The target was PRTRC system protein C from Comamonadaceae.

Target sequence: MALIAKTISRTFKFNGMTLADPSPEMDMETVKRFYANQYPELLNSVVEGPVTKGTVSTYTFIRAVGAKG

Starting nanobody (VHH), numbered sequentially along the chain: QVQLQQSGGGLVQAGGSLRLSCAASGRTSGLNTMGWFRQAPGKEREFVGGINWNTGTTTYADSVRGRFTISRDDAKATVYLQMNSLKPEDTAVYYCATLGGTYERGELVVKPIWGQGTQVTVSS

A model of the two together, with the target as the first chain:
Amino acid sequence: MALIAKTISRTFKFNGMTLADPSPEMDMETVKRFYANQYPELLNSVVEGPVTKGTVSTYTFIRAVGAKG
Amino acid sequence: QVQLQQSGGGLVQAGGSLRLSCAASGRTSGLNTMGWFRQAPGKEREFVGGINWNTGTTTYADSVRGRFTISRDDAKATVYLQMNSLKPEDTAVYYCATLGGTYERGELVVKPIWGQGTQVTVSS
């Protein structure tokens, strides 16, 4: 656990779910690819955010239905 | 729910190979994904690679691509990490993980469920 390496922790939202940060050093594309093993729609999603409140930054993966819609 | 038991690991010379195992027990019929992570002393836990249990699709961190291979044995509910061409910088505690869900205030929270860790030491 890194308590002070960065001042902001991350959390992720997708399709009404919360996806925990797998590792603080993972970039957004790697986080997306990790979870895409379970949720393949993430590969075609866009990342919105972050929205930061306090010490938590929330990123949201928005899936597209078909093409971007 | 799901418990992960790791095995393998140990001390190996640079250039050598090891195979790590991660056996799932408990609710194994619904396994979704398995990942491998590692944590060297003084560093954050980093992603090594993962496999989608249903499709067999694998992904790897760039630092291990071409040297590490993830495979599975459905009958034993076990995932393997074959590590070839090992380097001293691969020295770390390796953790396997699967994804688990819990409901918190009516919302599904998906997070890793970790194995106990296995030490790998690569000597020069």
């Amino acid at each position: 656990m890194a308590l002070i390496a960065k001042t902001i922790s991350r959390t992720f939202k997708f399709n009404g779910m919360t996806l925990a940060d797998p590792s603080p050093e993972m970039d957004m594309e790697t986080v997306k690819r990790f979870y895409a093993n379970q949720y393949p729609e993430l590969l075609n999603s866009v990342v919105e955010g972050p929205v930061t409140k306090g010490t938590v930054s929330t990123y949201t993966f928005i899936r597209a239905v078909g093409a971007k819609g | 729910q799901v418990q992960l038991q790791q095995s393998g690991g140990g001390l190996v010379q640079a250039g050598g190979s090891l195979r790590l195992s991660c056996a799932a027990s408990g609710r194994t019929s619904g396994l979704n994904t398995m990942g491998w992570f590692r944590q060297a002393p003084g560093k954050e836990r980093e992603f090594v690679g993962g496999i989608n249990w249903n499709t067999g699709t694998t992904t790897y961190a760039d630092s291990v691509r071409g040297r590490f291979t993830i495979s599975r044995d459905d009958a034993k509910a076990t995932v393997y990490l074959q590590m070839n061409s090992l380097k001293p910088e691969d020295t770390a505690v390796y953790y396997c993980a699967t994804l688990g869900g819990t409901y918190e205030r009516g919302e599904l929270v998906v997070k890793p469920i970790w194995g106990q860790g296995t030490q790998v030491t690569v000597s020069s």

All structures and binding effects described here were predicted by computation; none was measured in the laboratory.

When the replacement of binder glycine 35 to tyrosine was modeled, the complex with the target was stabilized. Gly35, in CDR1, had made no steady contact. The tyrosine packed against Phe34 in the target's helix and hydrogen-bonded to its backbone, while binder Glu107 gained a contact with target Gly16. A ring tipped with a hydroxyl probably suited this site by covering a nonpolar surface and reaching a polar backbone group at once. This mutant became the parent.

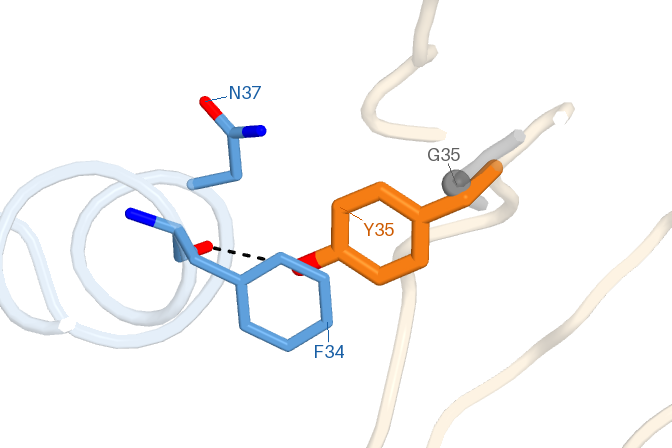
Binder glycine 35 to tyrosine near target Phe34 and Asn37, with the old side chain in gray, the new one in orange and target residues in blue. The close-ups each come from a single predicted structure, whose polar contacts are dashed; the text counts only contacts that most of the models share.

The glutamate 107 to serine mutant was predicted to bind about as well as the parent, and was not retained. In CDR3, Glu107 had formed a salt bridge with target Lys13, packed against Gly16 and Met17, and hydrogen-bonded to the side chain and backbone of Thr18. Serine only grazed Gly16, while binder Glu44 gained a contact with target Glu25. The glutamate's interactions apparently added little net benefit, perhaps because water competes well for such polar groups.

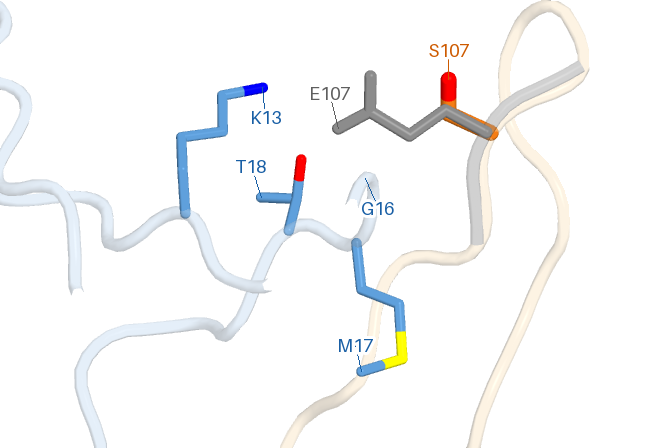
Binder glutamate 107 to serine, with target Lys13, Gly16, Met17 and Thr18.

Compared with the parent, valine 110 to alanine was computed to be far worse. Val110 of CDR3 had formed backbone-to-backbone hydrogen bonds with target Thr18 and Ala20 and packed against Leu19. The mutant could not be placed on the target with confidence, so its contacts were unknown. Valine's branched side chain favors an extended backbone and offers more nonpolar surface than alanine, and either property may have held CDR3 against the target strand.

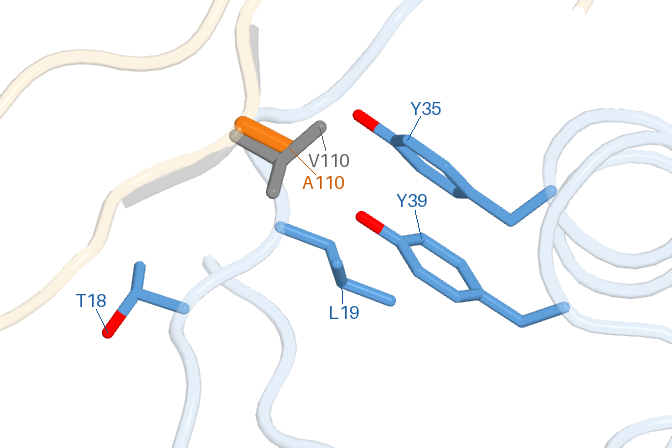
Binder valine 110 to alanine, with target Thr18, Leu19, Tyr35 and Tyr39.

The predicted interaction of the leucine 99 to threonine mutant lost a great deal of strength against the parent. Leu99, also in CDR3, had rested on Phe34, Tyr35 and Gln38 of the target helix. No reliable bound arrangement emerged with threonine. A shorter, partly polar side chain was presumably a poor match for this largely aromatic patch, and the parent kept its leucine.

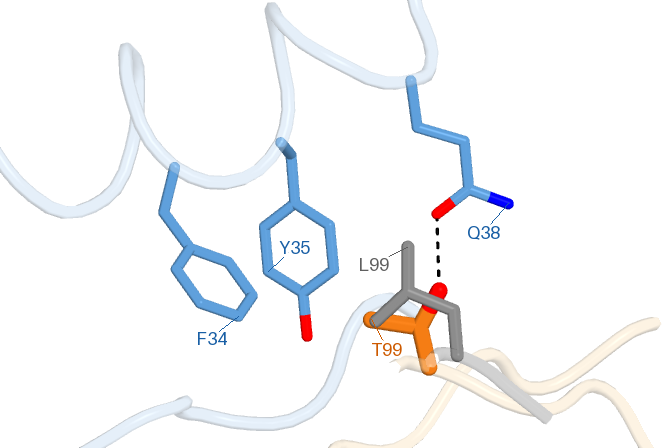
Binder leucine 99 to threonine, with target Phe34, Tyr35 and Gln38.

The binder was next altered by leucine 31 to phenylalanine, which tightened its predicted grip on the target. Both side chains packed against target Gln38 from CDR1, and framework Glu44 gained a contact with target Glu25. Since position 31 kept the same partner, the contacts did not clearly explain the gain, although a flat ring may cover a glutamine side chain better than leucine does. This mutant, carrying Phe31 and Tyr35, became the parent.

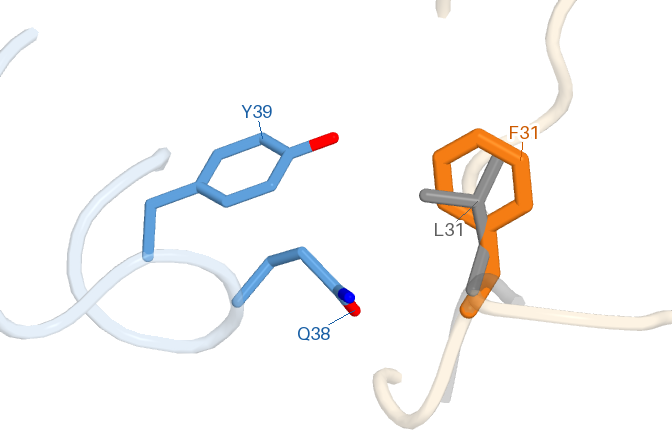
Binder leucine 31 to phenylalanine, with target Gln38 and Tyr39.

Modeling valine 109 to asparagine left the stability of the complex essentially unaffected. Val109 of CDR3 had packed against target Thr18, whereas asparagine hydrogen-bonded to it. Threonine presents both a methyl group and a hydroxyl, so a nonpolar and a polar neighbor could plausibly serve about equally well. The parent was unchanged.

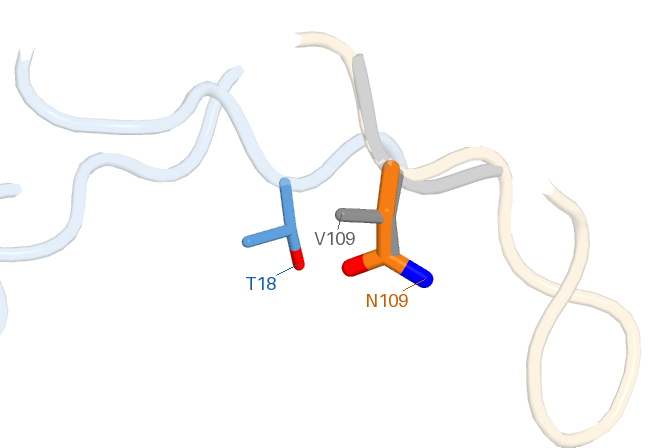
Binder valine 109 to asparagine, with target Thr18.

The glutamate 107 to tyrosine mutant was expected to bind the target less well and was dropped. Tyrosine made no steady contact, giving up the salt bridge to target Lys13, the packing on Gly16 and Met17, and the hydrogen bonding to Thr18. Serine had surrendered nearly all of these without penalty, so their loss alone was an unlikely cause. The bulky ring may instead have been hard to accommodate in this part of CDR3.

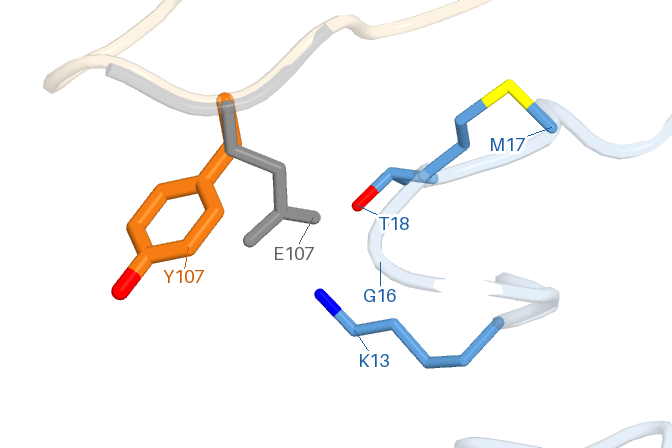
Binder glutamate 107 to tyrosine, with target Lys13, Gly16, Met17 and Thr18.

With the parent as reference, asparagine 54 to aspartate was roughly equivalent in predicted binding. Neither residue at this CDR2 position touched the target steadily, which probably explained why the added negative charge mattered little. A hydrogen bond appeared between the backbone of binder Val110 and target Tyr35, without evident benefit. The replacement was not carried forward.

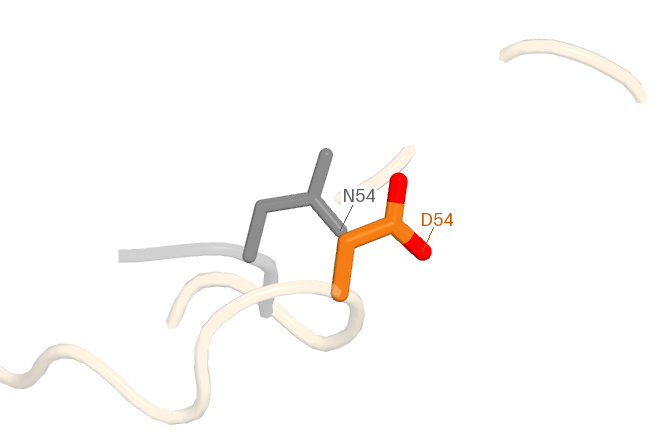
Binder asparagine 54 to aspartate, with no target residue close enough to be drawn.

The modeled interaction of the glycine 50 to asparagine mutant kept about the strength of the parent's. Gly50, in CDR2, had only brushed target Asn37. The new side chain packed against that residue, but binder Thr33 lost its packing on target Gln38. The gain and loss may have offset each other, and glycine was retained.

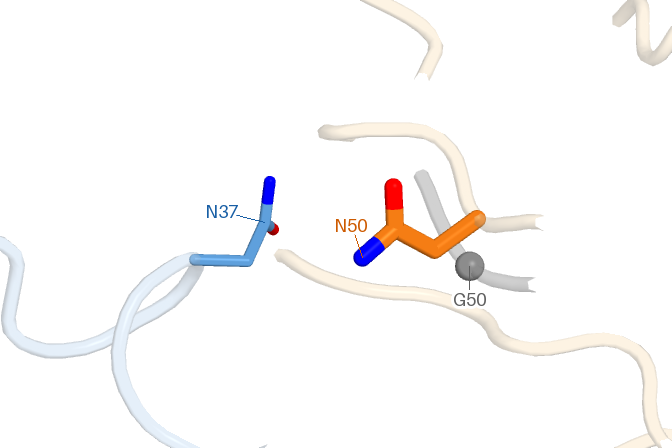
Binder glycine 50 to asparagine, with target Asn37.

The same position was altered by glycine 50 to serine, and the predicted grip stayed much as it was. Serine turned the glancing contact with target Asn37 into a hydrogen bond, and binder Thr33 again lost its packing on target Gln38. Both replacements suggested that there was room here for a small polar side chain, but little net reward for one. The parent remained in place.

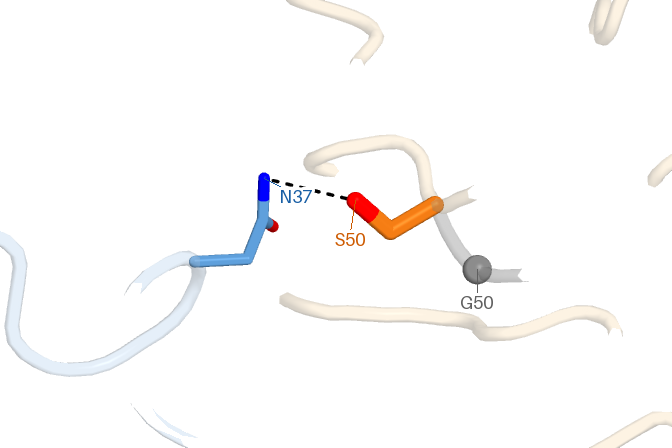
Binder glycine 50 to serine, with target Asn37.

When valine 110 to leucine was modeled, the complex was destabilized. Leucine preserved the backbone hydrogen bonds with target Thr18 and Ala20 and the packing on Leu19. It also reached target Tyr39, and its backbone hydrogen-bonded to target Tyr35, so the contacts did not account for the decline. Together with the alanine result, this suggested a closely fitted site that preferred the size and strand-favoring branching of valine, which was kept.

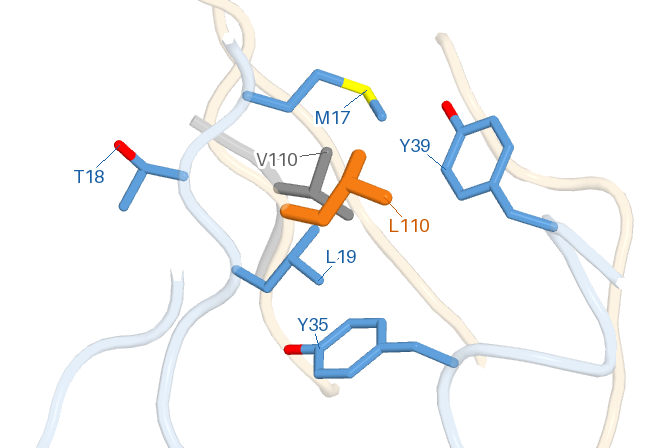
Binder valine 110 to leucine, with target Met17, Thr18, Leu19, Tyr35 and Tyr39.

The tyrosine 35 to tryptophan mutant was a predicted weaker binder and was set aside. In the parent, binder Tyr35 packed against target Phe34 and Asn37 and hydrogen-bonded to the Phe34 backbone. Tryptophan maintained the packing but not the hydrogen bond. Its larger ring system apparently could not substitute for a well-placed hydroxyl.

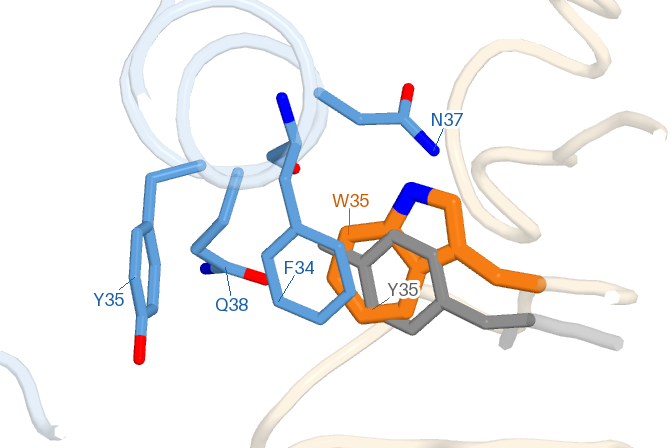
Binder tyrosine 35 to tryptophan, with target Phe34, Tyr35, Asn37 and Gln38.

Relative to the parent, leucine 108 to aspartate gave worse computed binding. Aspartate preserved this CDR3 position's backbone pairing with target Thr18 but lost the leucine's packing on Met17. Neighboring binder Glu107 also lost its packing on target Gly16 and Met17 and its hydrogen bond to the Thr18 backbone. A short, charged side chain was probably ill suited to the nonpolar methionine and may have unsettled the adjoining loop. Leu108 was retained.

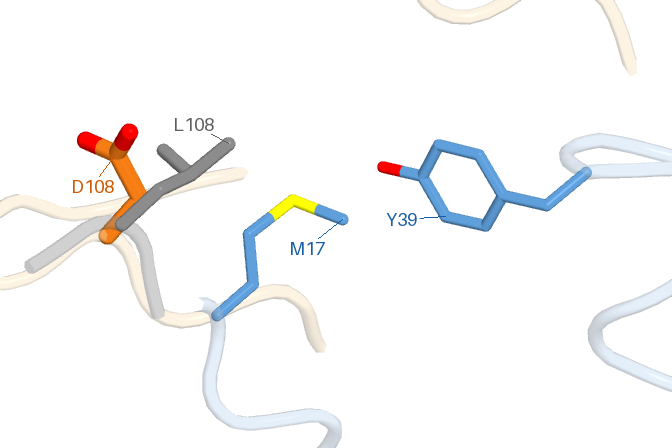
Binder leucine 108 to aspartate, with target Met17 and Tyr39.

The predicted interaction of the proline 112 to leucine mutant gained strength over the parent. Proline and leucine at this CDR3 position both packed against Pro22 in a target loop and Phe34 in the helix, so no new partner explained the improvement. The longer, more flexible leucine may have filled the nonpolar space between them better, or relieved a backbone constraint imposed by proline. This mutant became the parent, with Leu112 joining Phe31 and Tyr35.

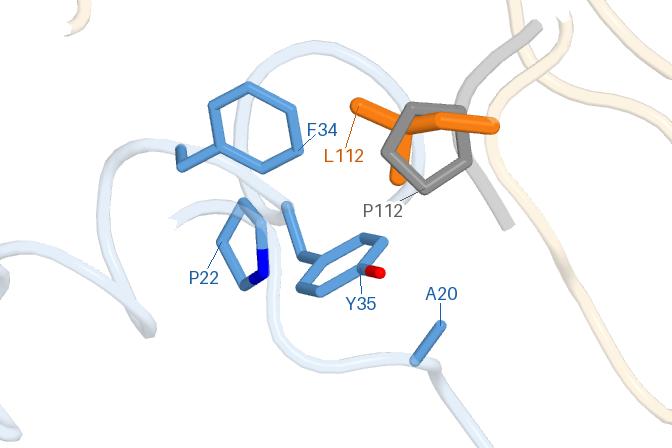
Binder proline 112 to leucine, with target Ala20, Pro22, Phe34 and Tyr35.

The binder was then altered by tyrosine 35 to valine, which loosened its modeled grip. Valine still touched target Phe34 but lost the hydrogen bond to its backbone and the packing on Asn37. Binder Thr33 switched from packing against target Gln38 to hydrogen-bonding with it. Glycine, tryptophan and valine had each lacked tyrosine's bond to the Phe34 backbone and each fared worse, supporting a role for the hydroxyl and the ring that positioned it. The parent kept its tyrosine.

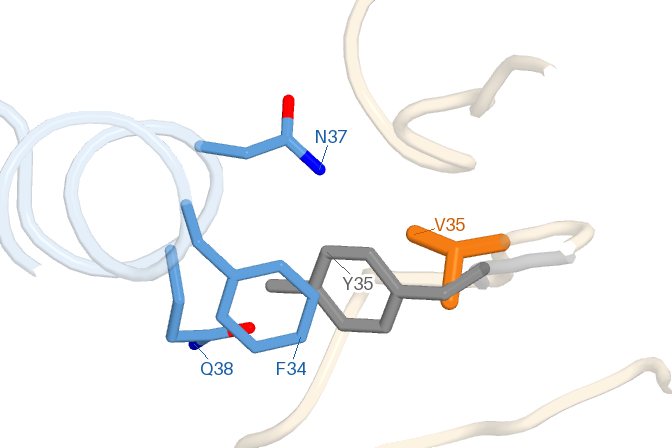
Binder tyrosine 35 to valine, with target Phe34, Asn37 and Gln38.

When leucine 112 to phenylalanine was modeled, the stability of the complex was about the same. The ring kept the contacts with target Pro22 and Phe34 and extended to Ala20. However, binder Phe31 lost its packing on target Gln38, and binder Tyr35 lost its hydrogen bond to the target Phe34 backbone. The site seemed to accept a larger hydrophobic residue, with the added packing possibly offset by the losses in CDR1. Leucine was retained.

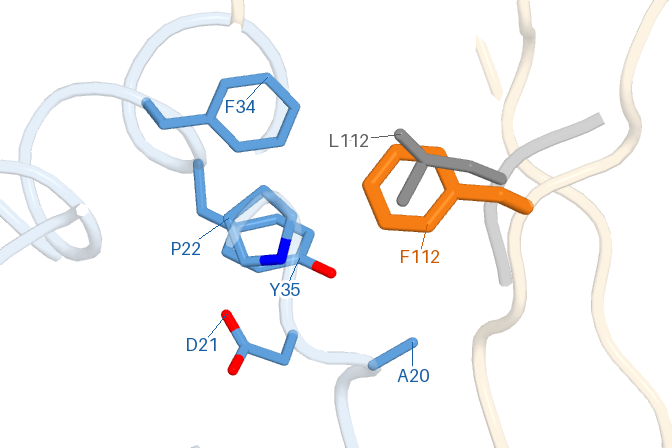
Binder leucine 112 to phenylalanine, with target Ala20, Asp21, Pro22, Phe34 and Tyr35.

The best design overall combined glycine 35 to tyrosine, leucine 31 to phenylalanine and proline 112 to leucine. It was predicted to bind far better than the starting nanobody, although confidence in its modeled interface was only moderate.

Final sequence: QVQLQQSGGGLVQAGGSLRLSCAASGRTSGFNTMYWFRQAPGKEREFVGGINWNTGTTTYADSVRGRFTISRDDAKATVYLQMNSLKPEDTAVYYCATLGGTYERGELVVKLIWGQGTQVTVSS

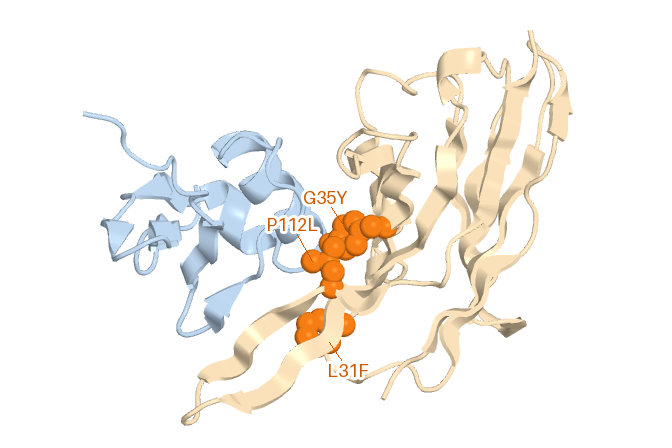
The whole final complex, with the target in pale blue, the binder in pale orange and the side chains that differ from the start as orange spheres.

Taken together, the predictions favored a binder that paired its CDR3 backbone with target Thr18 and Ala20 while covering the helix from Phe34 to Gln38. Along the target strand, they favored nonpolar leucine at binder position 108 against Met17 and, specifically, valine at 110 against Leu19. On the helix, they favored leucine at 99 against target Tyr35 and Gln38, phenylalanine at 31 against Gln38, and tyrosine at 35 to pack on Phe34 and Asn37 and bond to the Phe34 backbone. Leucine, or about equally phenylalanine, suited position 112 between target Pro22 and Phe34. Binder Thr33, Phe37, Phe47 and Asn52 also contacted the helix but were not varied.

The predictions disfavored a shorter, polar residue at binder position 99, a smaller or larger one at 110, aspartate at 108, a bulky ring at 107, and glycine, valine or tryptophan at 35. Binder positions 50, 54 and 109 tolerated the polar replacements tried, and the salt bridge to target Lys13 appeared dispensable. Additional contacts alone did not ensure better predicted binding, which was best served by well-fitted nonpolar and aromatic side chains around target Phe34 and Gln38, with the CDR3 strand pairing left intact.